# Tuning a minibinder against a MarR family regulator

The target is a DNA-binding transcriptional regulator of the MarR family, from Roseobacteraceae.

Target sequence: MPAKTAKKPPLPADDETVEIAELGESLGFLLRIAQLRAFEAFFDELSALGLRPGEFTALWLVLRNPGMKQGAIARSLCIKPAHMTKLVDRLVTAGLIERVASPEDRRAVHLSLTPEGETFAAARKDDFLALHQAERGNLSEAEFSDLTRLLKKYSGLD

Starting binder: LKVIDLDAAKAEFDKIVAEAGNDFKSTMQDLQEVADDEINKLHDVYSALSKSDKKSRQDIMNQLAQLSNLLWTAQNNYVAKLAAQ

In silico complex, binder last:
């Protein structure tokens, strides 16, 4: 069925942010700019914690998924096993997480927060909330929720 | 304030793309790992700076933006390499 005038005259004719207007290239550019914005928020809000961005993300995933396999966390972070091992080594050396061998699969390593890691995370709860607010920036809470929902769907994390 | 060697980072990105095969995910992960190592260096210096040192903090943000552009360029070069096969 023909849509009722599917064209939207109010949509900017100057939506030429990418000269070729190719969706994939426009999306990739937008994602790059959004990533810079997110790193700036992290640097401003969380650099004083002494955790690097990947370490913060990994620590948060372990906090929310106690006892999860290291390999599952690496897949969620979209990083190779060797990269994950280096990241985990730093968190273990910092005393924030521990590795636990699985009785069912001796090759499987599970990750949990140490008591020190739990204390660290609890002491930084307000910092985690401040990061959320900085990342949201000029978006309303509803707009940011839509953005993150759509990004999860797009990236296969839902 | 110069924290990372952007020429060395570009060379490492170029090497990964030149040696890459058809494993798209693996290649993108290798490129991102190089970028993450440089981001970590930028973060470590940033975290030690006084908040009043606006110039040094801005220098680090500029290097982060330049690194992001180099990563983006390398990813696009890889996609172009795949398309040419």
């Amino acid at each position: 069925m023909p849509a009722k005038t599917a064209k939207k005259p109010p949509l900017p004719a100057d939506d030429e942010t990418v000269e070729i207007a190719e969706l994939g290239e426009s999306l990739g550019f937008l994602l790059r700019i959004a990533q810079l914005r997110a790193f700036e928020a992290f640097f401003d809000e969380l650099s004083a914690l002494g955790l690097r961005p990947g370490e913060f993300t990994a620590l948060w995933l372990v906090l929310r998924n106690p006892g999860m396999k290291q390999g599952a966390i690496a897949r969620s972070l979209c990083i190779k096993p060797a990269h994950m091992t280096k990241l985990v080594d730093r968190l273990v050396t910092a005393g924030l997480i521990e590795r636990v061998a699985s009785p069912e699969d001796r090759r499987a390593v599970h990750l949990s927060l140490t008591p020190e890691g739990e204390t660290f995370a609890a002491a930084r709860k307000d910092d985690f909330l401040a990061l959320h607010q900085a990342e949201r920036g000029n978006l309303s809470e509803a707009e940011f929720s839509d953005l993150t929902r759509l990004l999860k769907k797009y990236s296969g994390l839902d | 304030l110069k924290v990372i060697d952007l020429d060395a980072a570009k060379a490492e990105f170029d090497k990964i793309v030149a040696e890459a095969g058809n494993d798209f995910k693996s290649t993108m992960q290798d490129l991102q790992e190089v970028a993450d190592d440089e981001i970590n260096k930028l973060h470590d210096v940033y975290s030690a700076l006084s908040k009043s040192d606006k110039k040094s903090r801005q220098d680090i943000m500029n290097q982060l933006a330049q690194l992001s552009n180099l990563l983006w360029t390398a990813q696009n070069n890889y996609v172009a390499k795949l398309a040419a096969q």

All structures and binding effects described here come from computation, not from experiment.

## Round 1: D30W and Y46F

Swapping D30W and Y46F into helix 2 of the starting design, our first reference, greatly reduces predicted binding. Binder Asp30 forms a salt bridge with target Lys80, which the uncharged tryptophan only grazes. Phe46 keeps Tyr46's contact with target Phe43 but lacks the hydroxyl that hydrogen-bonds to target Asp44. Binder Glu33 also trades its salt bridge with target Lys86 for contacts with Lys80. The lost polar pairings probably explain the drop, though either swap could be responsible.

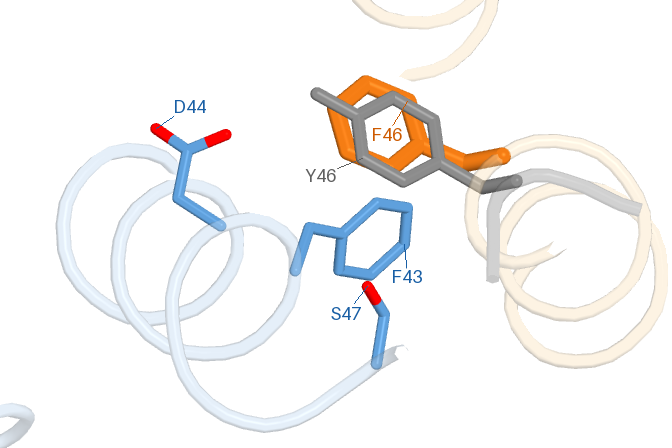
Y46F beside target Phe43, Asp44 and Ser47, with the old side chain in gray, the new one in orange and target residues in blue. These views use one predicted model apiece and draw its polar contacts as dashes; the description keeps to bonds found in a majority of the models.

## Round 2: I39Y

I39Y, in helix 2, is predicted to be deleterious. Binder Ile39 rests against target Phe39 and Phe43, while tyrosine keeps only Phe39. Binder His43 also loses touch with target Phe42 and Ser47. A long, rigid ring seems to fit this hydrophobic patch less well than a compact aliphatic side chain.

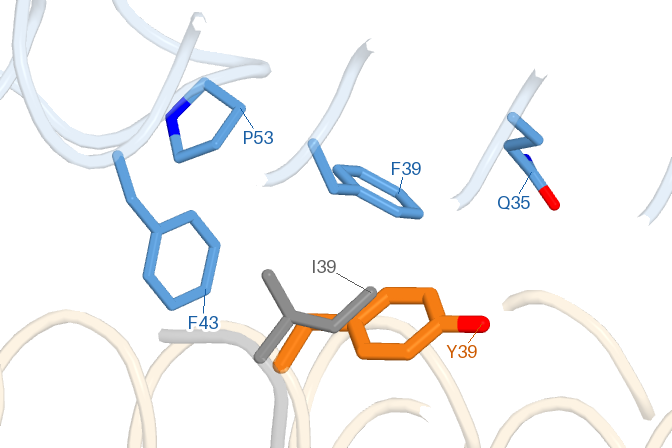
I39Y with target Gln35, Phe39, Phe43 and Pro53.

## Round 3: W72L

With W72L in helix 3, predicted affinity decreases. The broad ring of binder Trp72 covers target Gly28, Phe29 and Arg32, whereas leucine merely brushes Arg32. A new hydrogen bond from binder Asn69 to that arginine apparently cannot make up for the lost surface.

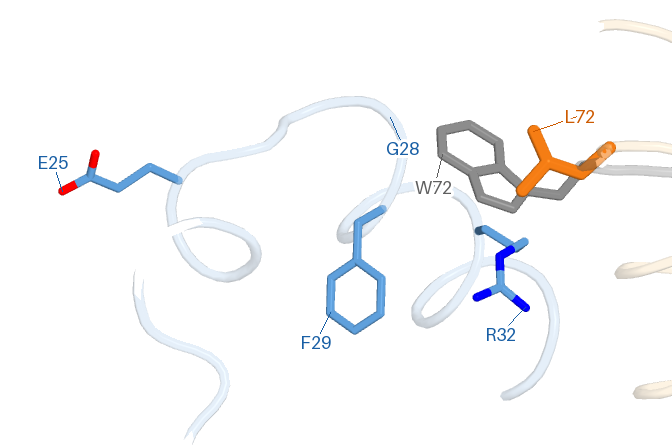
W72L with target Glu25, Gly28, Phe29 and Arg32.

## Round 4: L42Y

The helix 2 swap L42Y sharply lowers predicted affinity. Binder Leu42 sits against target Phe43, but tyrosine hardly reaches that ring, which picks up a contact with binder Leu64 instead. Leucine's shape probably matters here, since a larger side chain gives poorer contact.

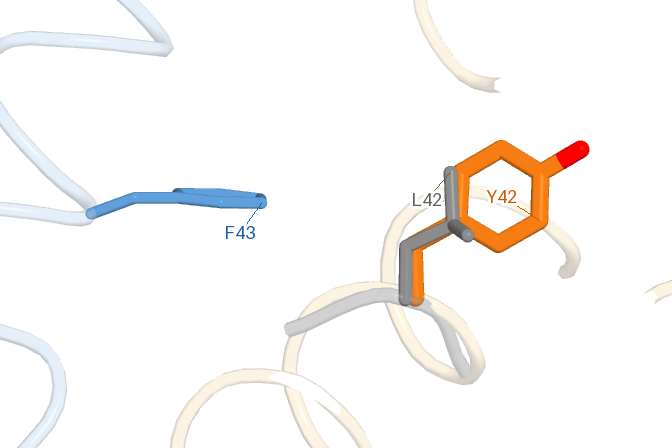
L42Y next to target Phe43.

## Round 5: D36E

D36E, in helix 2, is predicted to be neutral. Binder Asp36 leans on target His83, and the longer glutamate hydrogen-bonds to it. Either acid appears to suit this histidine, and the reference keeps Asp36.

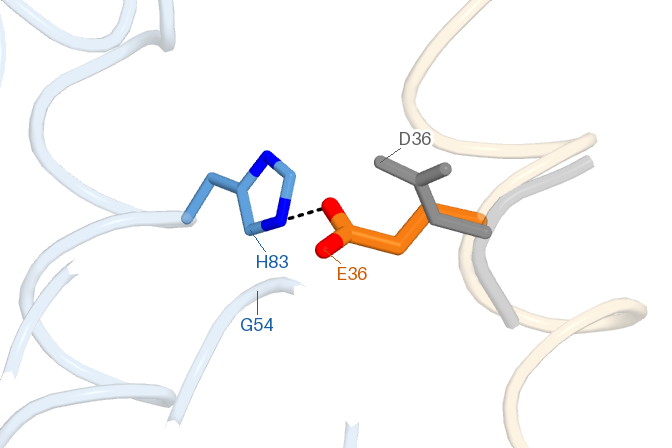
D36E with target Gly54 and His83.

## Round 6: D30E and S68Q

Combining D30E in helix 2 with S68Q in helix 3 strongly reduces predicted binding. Glu30 retains the charge of Asp30 but loses the salt bridge to target Lys80, suggesting that length matters too. Binder Ser68 touches target Arg32 and Leu36, while glutamine keeps only Leu36. The bridge from binder Glu33 to target Lys86 also breaks, and binder His43 changes neighbors, so the damage cannot be assigned to one swap.

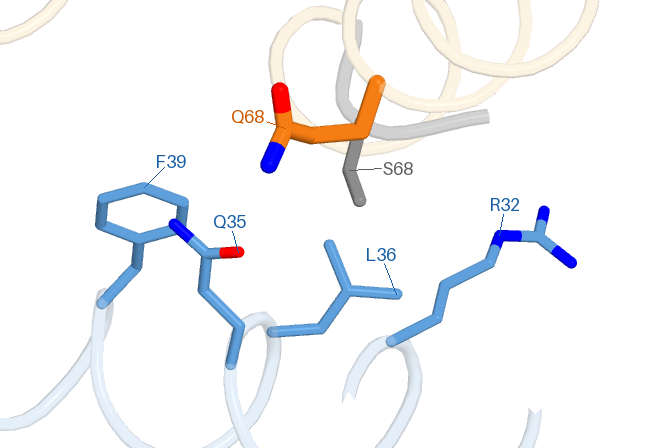
S68Q with target Arg32, Gln35, Leu36 and Phe39.

## Round 7: K25E and D44E

Predicted affinity decreases when helix 2 takes K25E and D44E. Neither lysine nor glutamate at binder position 25 makes lasting contact with the target. Binder Asp44 forms a salt bridge with target Arg52, which Glu44 fails to keep, and binder Asp36 loses target His83. The broken bridge is the more visible explanation, but the charge reversal at 25 may contribute.

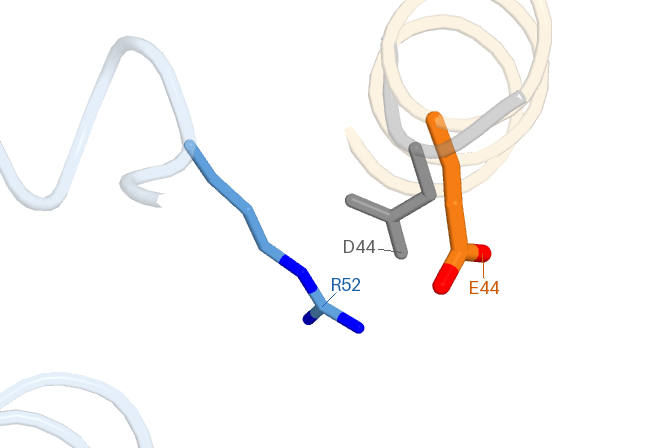
D44E next to target Arg52.

## Round 8: L42T

L42T, in helix 2, reduces predicted binding. The short, polar threonine gives up Leu42's contact with target Phe43. Binder His43 gains hydrogen bonds to target Ser47 and the Phe43 backbone, yet these do not rescue the design. Together with round 4, this suggests that position 42 needs a medium-sized hydrophobic side chain.

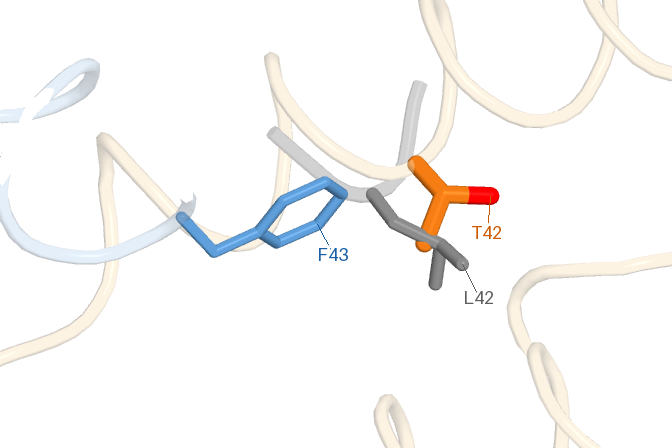
L42T next to target Phe43.

## Round 9: E33D and S47H

The helix 2 pair E33D and S47H is predicted to be deleterious. Like Glu33, the shorter Asp33 touches target His83, but it lacks the salt bridge to target Lys86. Binder Ser47 touches only target Ser47; histidine hydrogen-bonds to that residue's backbone and extends to target Ala48 and Gly50. Binder Asp36 meanwhile loses His83. Losses around the acids may outweigh the histidine's gains, although neither swap is tested alone.

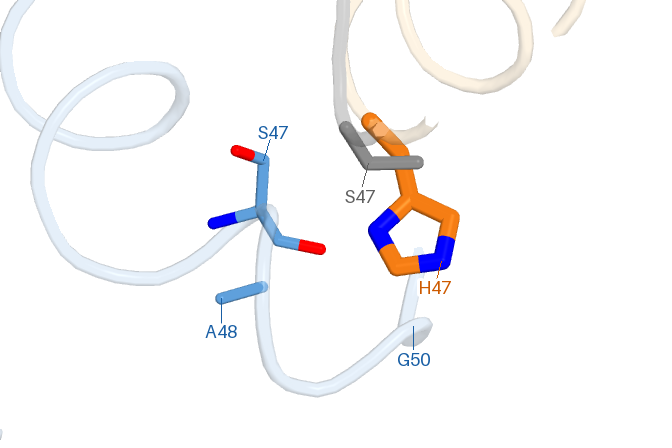
S47H with target Ser47, Ala48 and Gly50.

## Round 10: I39L and M61K

With I39L in helix 2 and M61K in helix 3, predicted binding is improved. Binder Leu39 preserves Ile39's contacts with target Phe39 and Phe43. Binder Met61 lies against target Glu40 and Phe43; lysine keeps Glu40, leaves Phe43 and forms a salt bridge with target Asp44. The binder shifts, and its Ile60 now meets Phe43.

A positive charge plausibly suits these target acids, but leucine and the shift could also share in the gain. Both swaps enter the reference.

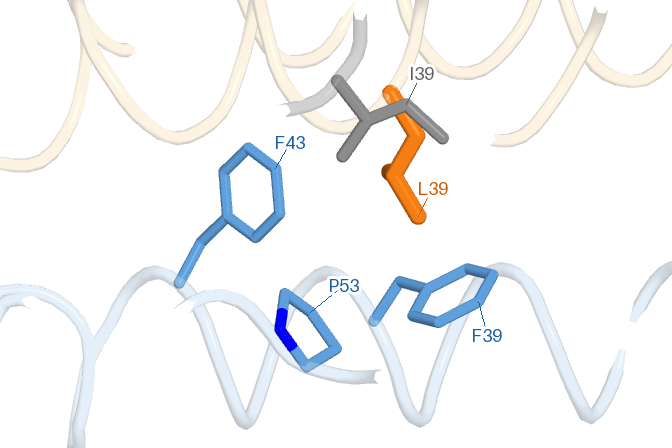
I39L with target Phe39, Phe43 and Pro53.

## Round 11: Q29K

Q29K, in helix 2, causes a large decrease in predicted affinity. Binder Gln29 nestles against target Cys78 and Lys80 and hydrogen-bonds to the Cys78 backbone. Lysine touches both, plus target Ile79, but loses the hydrogen bond, and binder Ile60 slips off target Phe43. Placing a positive charge beside target Lys80 probably adds to the cost.

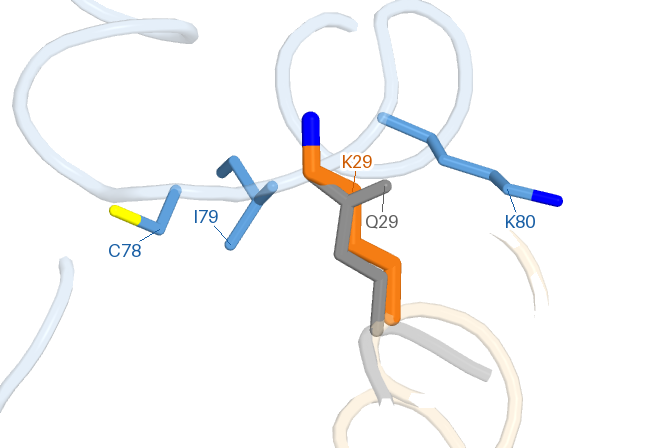
Q29K with target Cys78, Ile79 and Lys80.

## Round 12: N40W and W72N

N40W in helix 2 together with W72N in helix 3 is predicted to be strongly deleterious. In the reference, binder Asn40 touches target Arg52, and Trp72 covers target Phe29 and Arg32. The variant cannot be placed reliably on the target, so its contacts are unknown. Losing Trp72 is a plausible cause given round 3, but added bulk at 40 may also interfere.

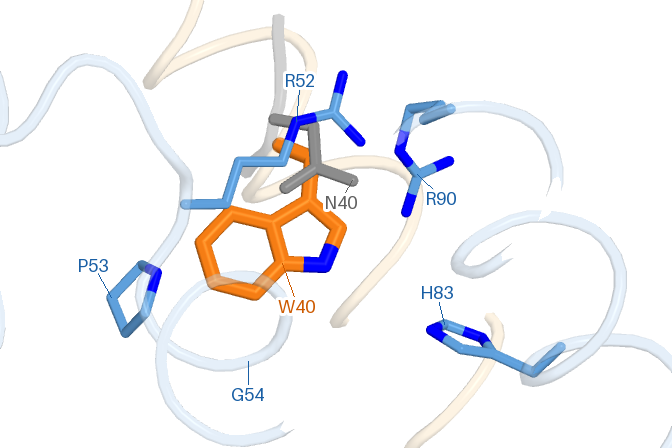
N40W with target Arg52, Pro53, Gly54, His83 and Arg90.

## Round 13: N76Y

Predicted binding is reduced by N76Y, in helix 3. Neither asparagine nor tyrosine here engages the target consistently, so the contacts do not explain the result.

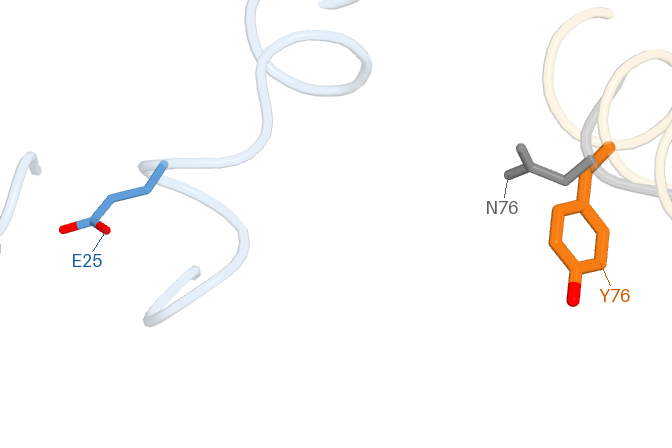
N76Y near target Glu25.

## Round 14: S47A

With S47A in helix 2, predicted affinity increases. Alanine touches target Ser47 just as the binder's serine does, so no new contact accounts for the gain. Alanine favors helices and has no hydroxyl to strip of water, either of which might help. Ala47 joins Leu39 and Lys61 in the reference.

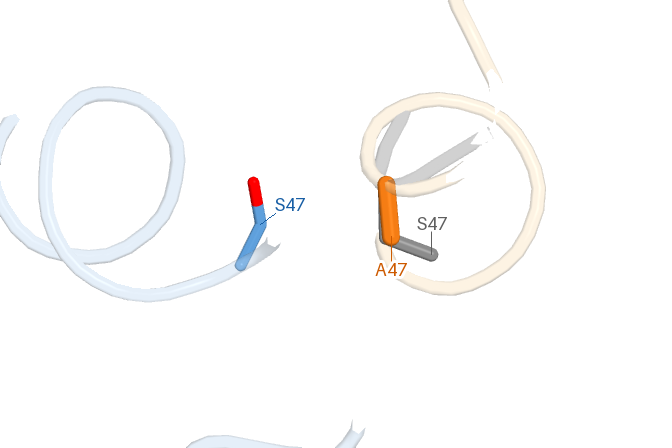
S47A opposite target Ser47.

## Round 15: A47S and K61F

A47S in helix 2 and K61F in helix 3 greatly reduce predicted binding. The restored serine hydrogen-bonds to target Ser47, but undoes the gain of round 14. Phe61 touches target Glu40 and Phe43 and cannot form Lys61's salt bridge with target Asp44. Binder Leu42 also loses target Phe43, and binder His43 rearranges. Both swaps probably contribute.

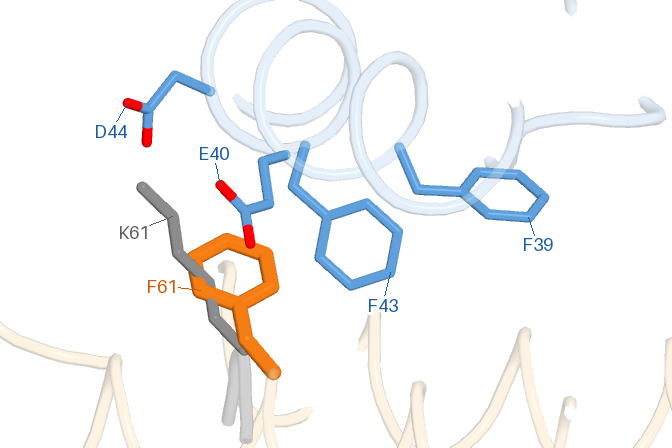
K61F with target Phe39, Glu40, Phe43 and Asp44.

## Round 16: K61V

K61V, in helix 3, is predicted to be deleterious. Valine still touches target Glu40, but the salt bridge to target Asp44 is gone. Because this swap is made alone, it supports the inference that a long, positive side chain is valuable at binder position 61.

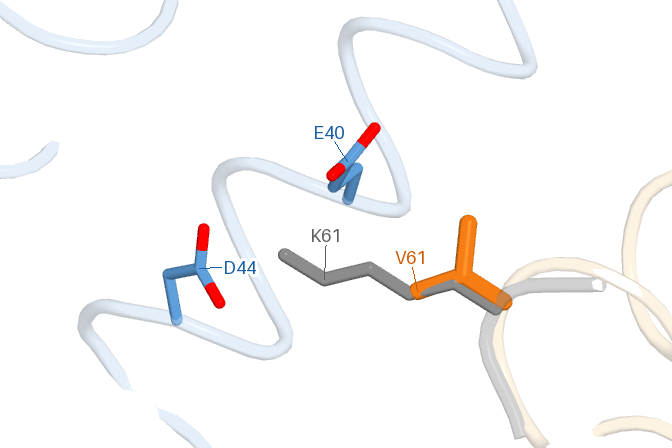
K61V with target Glu40 and Asp44.

## The final design

The best design is the reference from round 14, carrying I39L, S47A and M61K. Its predicted binding is greatly improved over the start, and its interface is modelled with confidence.

Final binder: LKVIDLDAAKAEFDKIVAEAGNDFKSTMQDLQEVADDELNKLHDVYAALSKSDKKSRQDIKNQLAQLSNLLWTAQNNYVAKLAAQ

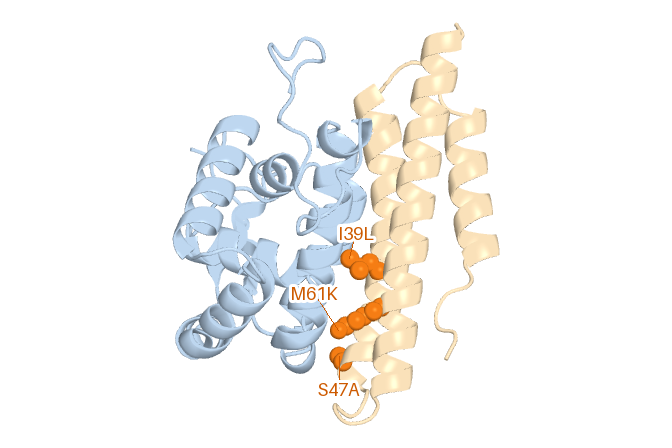
The final complex, with the target in pale blue, the binder in pale orange and the side chains that differ from the start as orange spheres.

## What this target wants from a binder

The predictions favor aliphatic side chains around target Phe39 and Phe43, supplied by binder Leu39, Leu42, Ile60 and Leu64. Binder His43 sits beside them, spanning target Phe42 to Pro53. Binder Trp72 provides a broad ring for target Phe29 and Arg32, and alanine is preferred to serine at binder position 47.

Around this core, the predictions favor complementary charges with the right reach. Binder Asp30 pairs with target Lys80, binder Glu33 and Asp37 with target Lys86, and binder Asp44 with target Arg52. Target Asp44 takes salt bridges from binder Lys61 and Arg57 and a hydrogen bond from Tyr46. Neutral binder Gln29 suits the target's Cys78 backbone, and binder position 36 accepts either acid.

The predictions argue against tyrosine at binder positions 39, 42 or 76, threonine at 42, lysine at 29, a smaller side chain at 72 and loss of the positive charge at 61. Changing the length of the acids at 30, 33 or 44 also looks risky, although each was tested only alongside another swap.